# Side-chain changes in a minibinder against a cyclic nucleotide-binding domain

The target, a cyclic nucleotide-binding domain-containing protein from Bacillota: MSIKELSELIKLNPLFRNITPEEIEQLFSSDNYRIDKYTKDSIIYFQNEKCSSLDMLLSGTVVVQSINKDGNVLTISEFAKGDIIGLNLLFSQKCNYPMTIISKSDSIILHMKKEIIIELSMRKKDFLLMVLQYLSDRSVLLTDKIKLISGKSIRQLILDFLTYEYHIQGNSKIKLIKTKKELAEKFGIQRTSLSRELQKMREEGMIDYDRDWMETNVPNKRAWESSEKVECASKYTS

The starting design, a 69-residue minibinder: MKIKIVRGKFKDTKTGRIIEVEAQLSEDADEEEIEIMLYKGLIAIHMLGFNLDNSNFYLEPYEVEIKEQ

Structure prediction before any mutation:
């Protein structure tokens, strides 16, 4: 692959958009980058393998896959031409791939050693700022997504509570022993947040309640498990 | 043995880009477990260094398929 071809392909990613062919020629040598071809269904990196390069997909398609200890399989596609892998791992003390990386089709991958990234950062303030912004934005986004995964929505907490009490009390109209303040404390949320969600659910026709009781329109049925699965998924995505 | 296969599509509302996450889970997995697994896939993409221009991805409606293993 010529320097001209490489300079055009590398610009597909925003990180390298302002890098000139002359800079590529000066900085890229046989000692610090490699271009490899992978046939379909080749393992590029194993899960837990040490990350030692910033990689870019120049051609083809790549998927990532993990299997957890319960045997559940997670496969993520489609990594597109110009996508990069490893920037947030390359400079970390914990720099192991969290997933196996596999060619889905015949693929061409650019592997760049960390020295290229360091040298570009030293020479080009705008490149350094782009790397810093990438890492900073990633940290903010991951925090928000982790909150979504690790905690149940307020609505789900209410539905779980009603389901549990239905089994205990044997009646769809739940007698409330606890105040709304006490329920909010049990759920680990603000009282105002609980009240707001209860009002929304009542306006949507899902529940009715008063100081001393609460009732669901679907008492023993998770709204997402039956013919209503698509509707519940729509609510989460709309 | 039966398994659940779910293909969730996450759409970036800014760019229109779609990321597909396929989860294979036990037959007993409920909707909450399925959604958690799909969002773990989205987090893994962010951890792997996917694009500098990160936008919010939203999960489109999905279907659950049950298959014999």
């Amino acid at each position: 692959m010529s320097i001209k071809e490489l300079s055009e392909l590398i610009k597909l990613n925003p990180l390298f958009r302002n890098i000139t062919p002359e800079e590529i020629e000066q900085l890229f040598s046989s000692d610090n980058y490699r271009i490899d071809k992978y046939t379909k269904d080749s393992i590029i990196y194993f899960q837990n393998e040490k990350c030692s390069s910033l990689d870019m997909l120049l051609s083809g398609t790549v998927v990532v896959q993990s299997i957890n200890k319960d045997g559940n399989v997670l496969t993520i596609s489609e990594f597109a031409k110009g996508d990069i892998i490893g920037l947030n791992l390359l400079f970390s003390q914990k720099c192991n791939y969290p997933m196996t990386i596999i060619s889905k089709s015949d693929s061409i991958i650019l592997h760049m050693k960390k020295e290229i990234i360091i040298e570009l950062s030293m020479r080009k303030k705008d490149f350094l700022l782009m790397v810093l912004q990438y890492l900073s934005d990633r940290s903010v986004l991951l925090t928000d997504k982790i909150k979504l995964i690790s905690g149940k929505s307020i609505r789900q907490l209410i539905l779980d509570f009603l389901t549990y009490e239905y089994h205990i009390q044997g009646n769809s109209k739940i007698k409330l022993i606890k105040t709304k303040k006490e329920l909010a404390e049990k759920f680990g949320i603000q009282r105002t947040s609980l009240s707001r969600e209860l009002q929304k659910m009542r306006e949507e026709g899902m529940i009715d309640y008063d100081r001393d009781w609460m009732e669901t329109n679907v008492p023993n049925k998770r709204a997402w498990e039956s013919s209503e699965k698509v509707e519940c998924a729509s609510k989460y995505t709309s | 043995m039966k398994i659940k296969i779910v293909r969730g599509k996450f759409k970036d509302t800014k760019t229109g880009r779609i990321i597909e996450v396929e989860a294979q889970l036990s037959e007993d997995a409920d909707e909450e477990e399925i959604e958690i697994m799909l969002y773990k896939g989205l987090i893994a993409i962010h951890m792997l260094g996917f694009n500098l221009d990160n936008s919010n991805f939203y999960l489109e409606p999905y279907e659950v398929e049950i298959k014999e293993q």

The binder's second strand pairs with the target strand running from V73 to S77. Its helix lies across target V64, I76, P98 and M99 and reaches the target's helical stretch from R138 to I149. All structures and binding outcomes here are computed, and none has been measured.

Each candidate is compared with the parent sequence, meaning the best design up to that point. Changes always refer to binder residues.

## E20V and E31D

With E20V and E31D, the candidate is expected to bind about as well as the parent sequence, so neither is kept. Position 20, in the second strand, hydrogen-bonds to target S77 through its backbone, which valine does just as glutamate did. Helix position 31 has no consistent target contact with either acid. Binder N51 and L52 lose contact with target R138 and Y134, at no evident net cost.

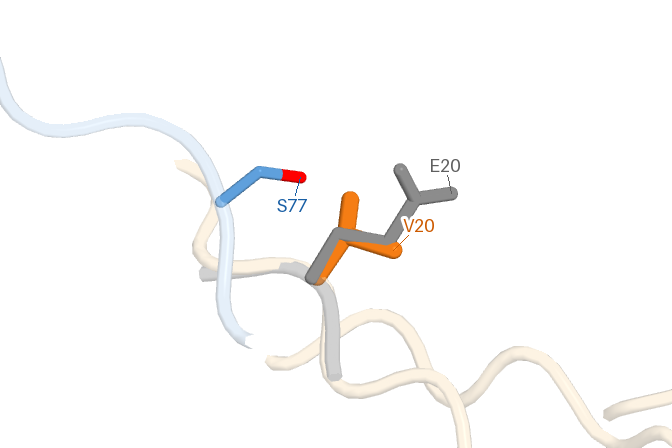
E20V beside target S77, with the old side chain in gray, the new one in orange and target residues in blue. Only one of the repeated predictions is pictured each time, with dashes for its possible hydrogen bonds; only those that persist from model to model count as bonds in the text.

## L42R

L42R leaves predicted binding essentially unchanged and is not carried forward. The helix leucine rests against target K145, whereas arginine, which shares the lysine's charge, finds no lasting partner. The binder also settles differently: its L48 trades target G86 and P98 for F79, and its G49 gains a backbone hydrogen bond to target R138. These gains and losses may roughly cancel.

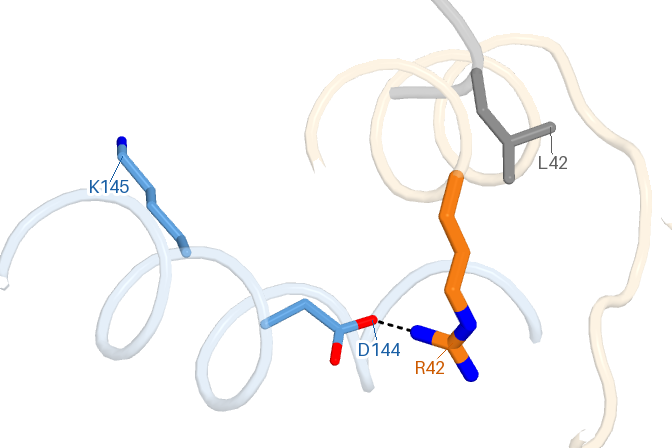
L42R with target D144 and K145.

## R17W

R17W is expected to make a weaker binder, and R17 stays. This second-strand arginine forms a salt bridge with target D83, which a bulky, neutral tryptophan cannot replace. The modelled complex becomes too uncertain to describe its contacts, so the lost charge pair is only a likely explanation.

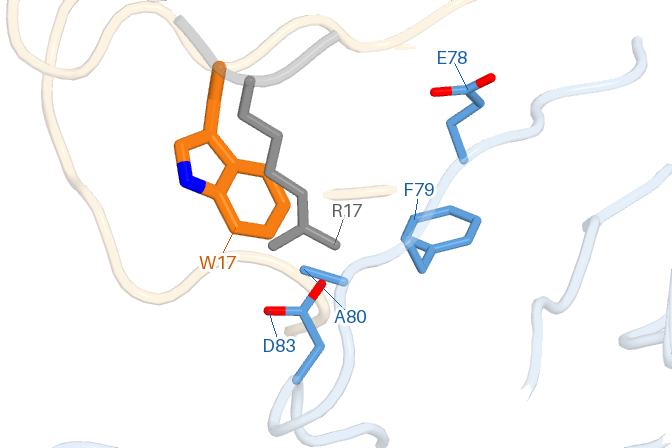
R17W with target E78, F79, A80 and D83.

## V21M

The V21M candidate is expected to be a stronger binder and becomes the parent sequence. Both valine and methionine lie against target L74 and I76 from the second strand. Since the partners are the same, the contacts alone don't explain the gain. The longer, more flexible methionine may fill the space between the molecules better.

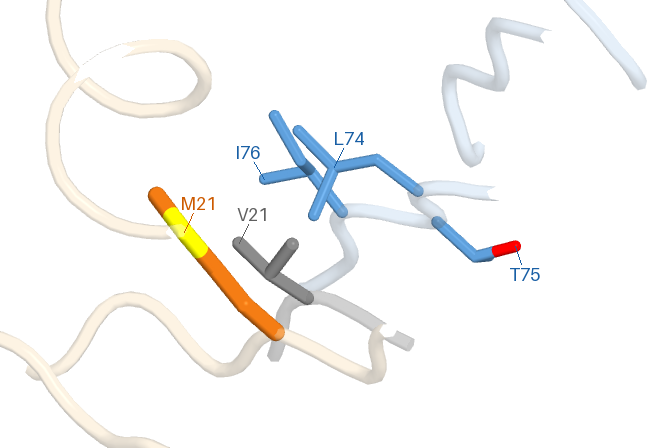
V21M with target L74, T75 and I76.

## I45Q

A weaker binder is predicted for I45Q, which is dropped. In the parent sequence this helix isoleucine touches target I76 and F79, and glutamine reaches the same residues. The difference is probably chemical: an amide pressed against hydrocarbon gives up hydrogen bonds to water and gets none back.

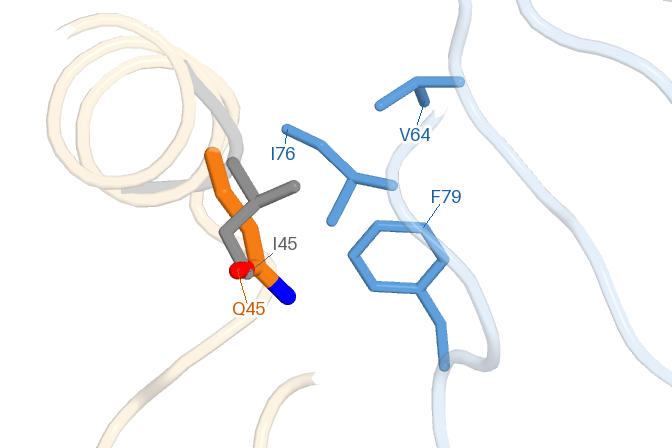
I45Q with target V64, I76 and F79.

## E20N and L48M

Together, E20N and L48M are expected to give a stronger binder, and both enter the parent sequence. N20 preserves the backbone bond to target S77. Near the end of the helix, L48 touches target V64 and P98, while M48 touches P98, M99 and I101; both bond to target G86 through the backbone. Binder M47 loses its hydrogen bond to target N88.

Methionine's reach into this hydrophobic pocket is a plausible source of the gain, but neither change is tested alone.

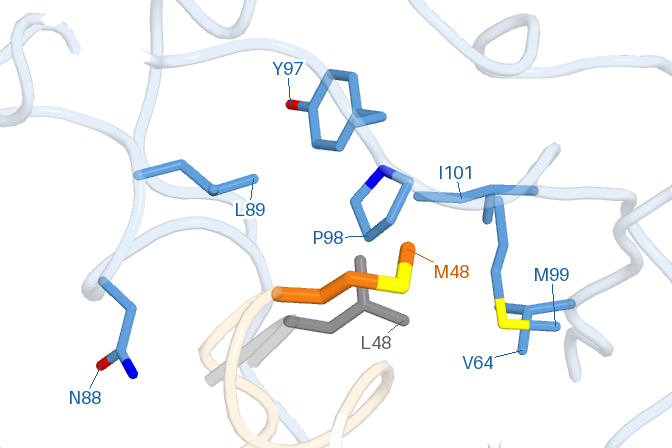
L48M with target V64, P98, M99, I101 and nearby residues.

## I19L and M37F

Combining I19L with M37F is also expected to produce a stronger binder, and this candidate takes over as the parent sequence. In the second strand, I19 only grazes the target, while L19 sits against target I76 and F79. In the helix, F37 keeps methionine's contacts with target N72, V73 and L74 and adds N68.

The surroundings adjust too. Binder F10 picks up target I76 as M21 lets go of it, and M48 reaches target V64. Both new side chains seem to cover the target strand more fully, though their contributions can't be separated here.

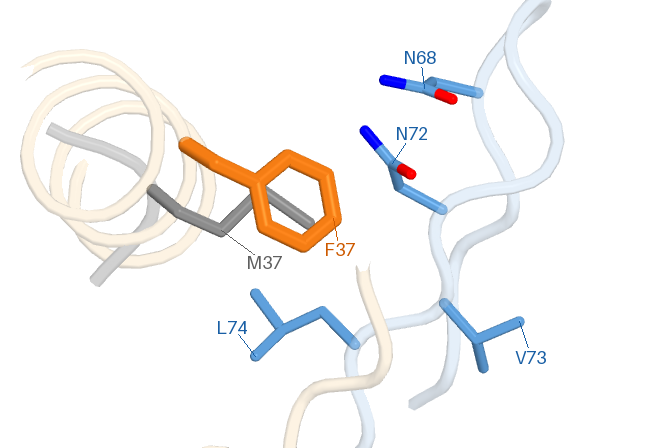
M37F with target N68, N72, V73 and L74.

## A23V and L59I

The candidate carrying A23V and L59I is expected to be a much weaker binder and is discarded. The small second-strand A23 fits against target L74, but valine only brushes V73 and L74. In the third strand, L59 contacts target Q190, and isoleucine fails to hold that contact. Binder F37 also loses target N68 and V73. Both changes add a branch next to the backbone, and either could disturb a close fit.

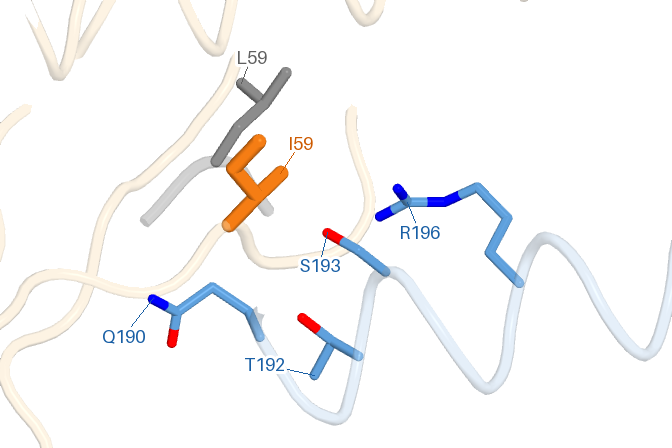
L59I with target Q190, T192, S193 and R196.

## E31Y and F50A

Predicted binding falls sharply with E31Y and F50A, so the parent sequence stands. Position 31 stays clear of the target as either residue. F50, in the loop after the helix, lies against target V64, F79 and I85, and alanine retains only F79. Binder L19 also loses target I76 and F79. Removing the ring probably leaves a hydrophobic cavity, although a contribution from E31Y can't be excluded.

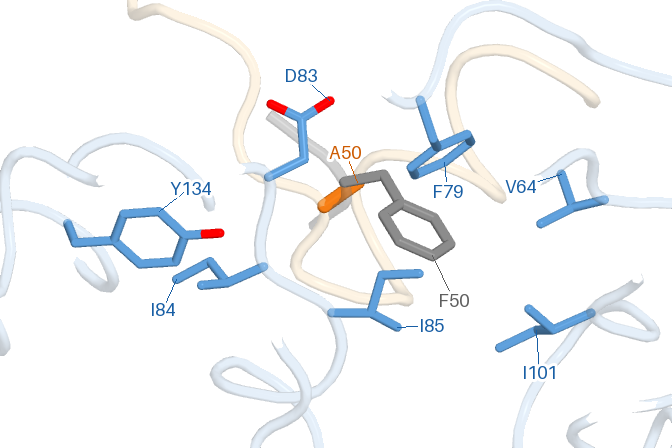
F50A with target V64, F79, I85 and surrounding residues.

## E22R and A23V

Pairing E22R with A23V is expected to make a far weaker binder, and both are rejected. Second-strand position 22 keeps its backbone bond to target T75 despite the charge reversal. V23 again makes only glancing contact where alanine fitted against target L74, and binder F37 again loses target V73. Two large drops sharing A23V suggest that there is little room here, though valine is never tested by itself.

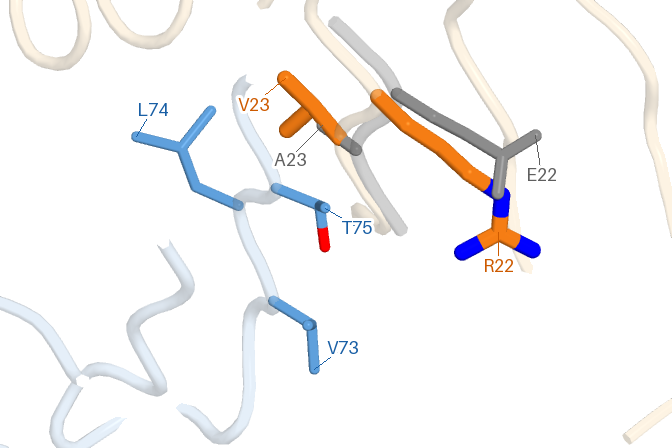
E22R and A23V with target V73, L74 and T75.

## M47Q and L52F

M47Q with L52F is expected to be a comparable binder, and neither change is adopted. Helix residue Q47 matches methionine's backbone bond to target N88 and its contact with target L142. In the loop, L52 touches target G82, whereas F52 lies among target L15, I84, L87, M130 and Y134. That hydrophobic patch looks well suited to a ring, yet the extra contact brings no net predicted gain.

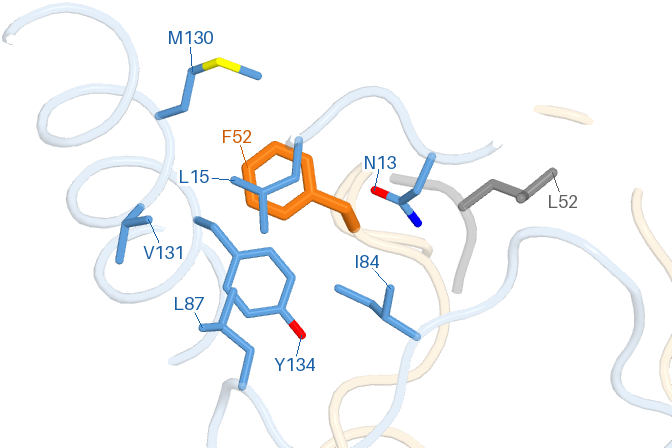
L52F with target L15, I84, L87, M130, Y134 and their neighbors, the old binder overlaid on the new pose.

## A44M and L52F

With A44M and L52F, predicted binding again stays level, and the parent sequence is retained. Helix residue A44 touches target P98 and M99, and methionine extends this to target S66. F52 leaves target G82 for the same hydrophobic patch as before. Rearranging the loop may cost as much as the ring gains, but the contacts don't settle this.

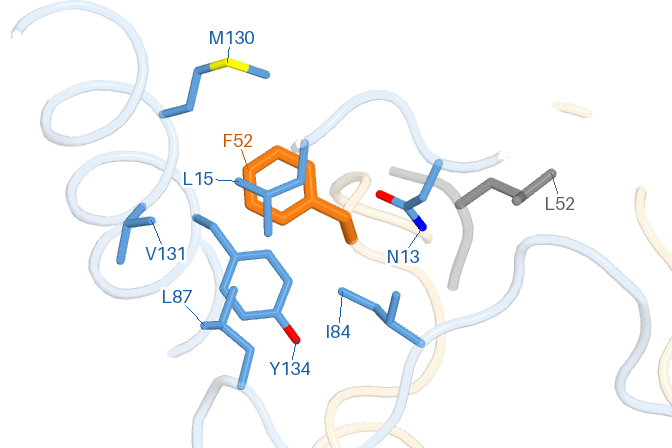
L52F in the candidate that also carries A44M, with target L15, I84, L87, M130 and Y134, the old binder overlaid on the new pose.

## F50M

F50M on its own is expected to be a weaker binder and is set aside. Methionine still reaches target V64, F79 and I85, but binder F10 and L19 both lose target I76. Taken with the alanine candidate, this suggests that the site needs the broad, rigid shape of a ring as well as hydrophobicity.

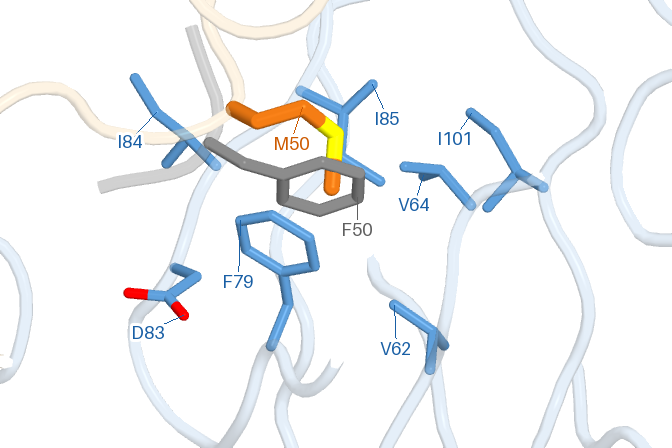
F50M with target V64, F79, I85 and adjacent residues.

## A44M and P61S

A much weaker binder is expected from A44M plus P61S, so neither is kept. M44 touches target P98 and M99, as alanine does. Loop residue P61 skims target Q190, and serine has no persistent contact. Binder F10 and L19 lose target I76, and F37 loses target N68.

Because A44M is tolerated alongside L52F, suspicion falls on P61S or on this particular pairing. Proline may hold the loop in shape, since its slight contact hardly explains so large a drop.

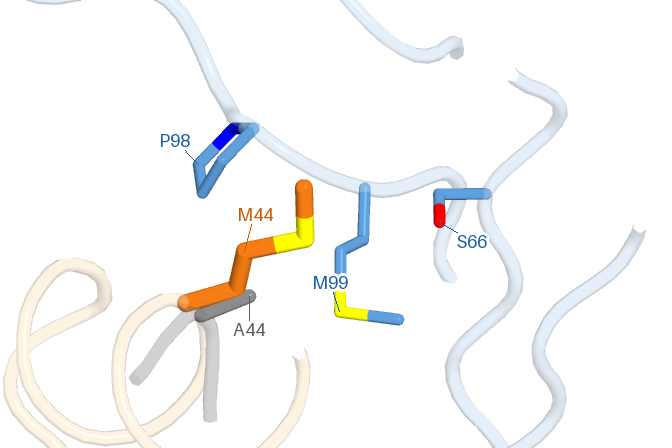
A44M with target S66, P98 and M99.

## Q24K and N56D

Q24K and N56D are expected to yield a binder of similar strength, leaving the parent sequence in place. Second-strand position 24 keeps its backbone bond to target V73. Loop position 56 still touches target L141, and its hydrogen bond to target K145 becomes a salt bridge. Charges are costly to remove from water, so the new pair may be worth little more than the bond it replaces.

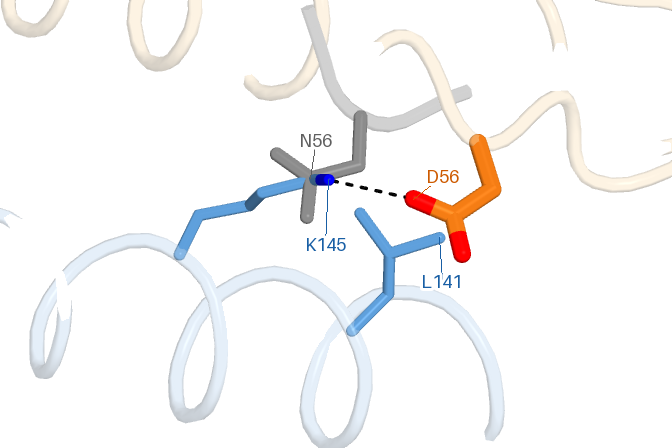
N56D with target L141 and K145.

## L19I and I36M

The candidate with L19I and I36M is expected to be a weaker binder and is not retained. Restoring isoleucine at 19 turns firm contact with target I76 and F79 back into a light touch, and binder F10 loses target I76. Helix residue M36 lies against target I149, which I36 hardly reached, yet the pair still loses ground. This fits a preference for leucine at 19 without isolating it.

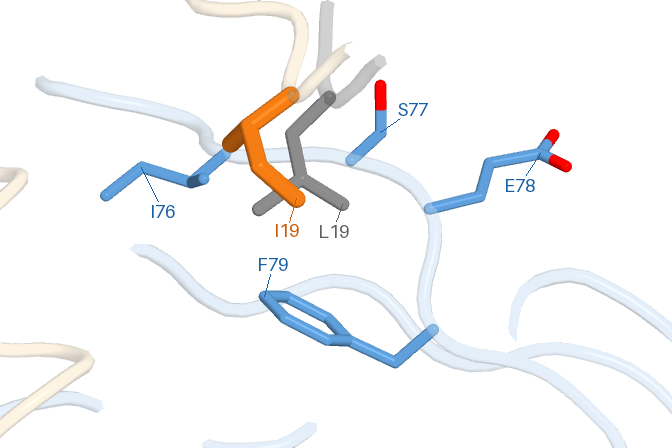
L19I with target I76, S77, E78 and F79.

## The resulting design

The best design overall carries I19L, E20N, V21M, M37F and L48M. It is expected to be a much stronger binder than the starting design, and its interface is modelled with confidence.

Its sequence: MKIKIVRGKFKDTKTGRILNMEAQLSEDADEEEIEIFLYKGLIAIHMMGFNLDNSNFYLEPYEVEIKEQ

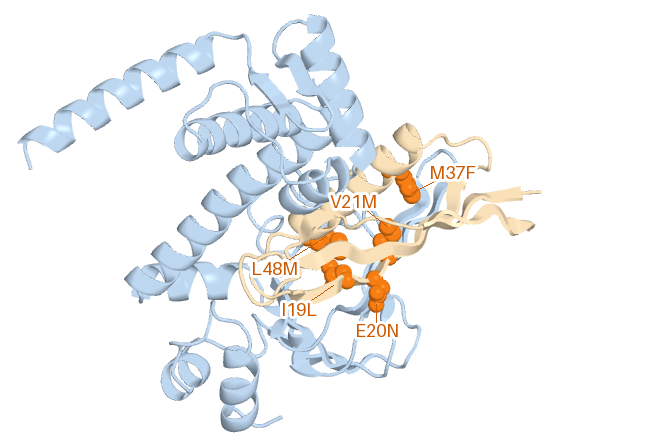
The whole final complex, with the target in pale blue, the binder in pale orange and side chains that differ from the start as orange spheres.

## What this target wants from a binder

The predictions favor a strand whose positions 20, 22 and 24 bond through the backbone to target S77, T75 and V73, with some side-chain freedom at 20 and 24. Around it they favor well-fitted hydrophobic residues: leucine at 19 for target I76 and F79, methionine at 21 and a small alanine at 23 for target L74, and phenylalanine at 37 near target N68 and N72. Of these, only the gain from M21 is shown in isolation.

Further along the site, they favor nonpolar I45 against target I76, M48 in the pocket around target P98, M99 and I101, and an aromatic F50 against target V64, F79 and I85. Binder Y39 and I43, never varied, cover the target helix near I149. Arginine is preferred at 17, opposite target D83.

The predictions argue against tryptophan at 17, glutamine at 45 and trimming the ring at 50. Less certainly, they disfavor valine at 23 and losing P61. A larger hydrophobic contact at 52 or a salt bridge at 56 brings no predicted benefit in the combinations tried.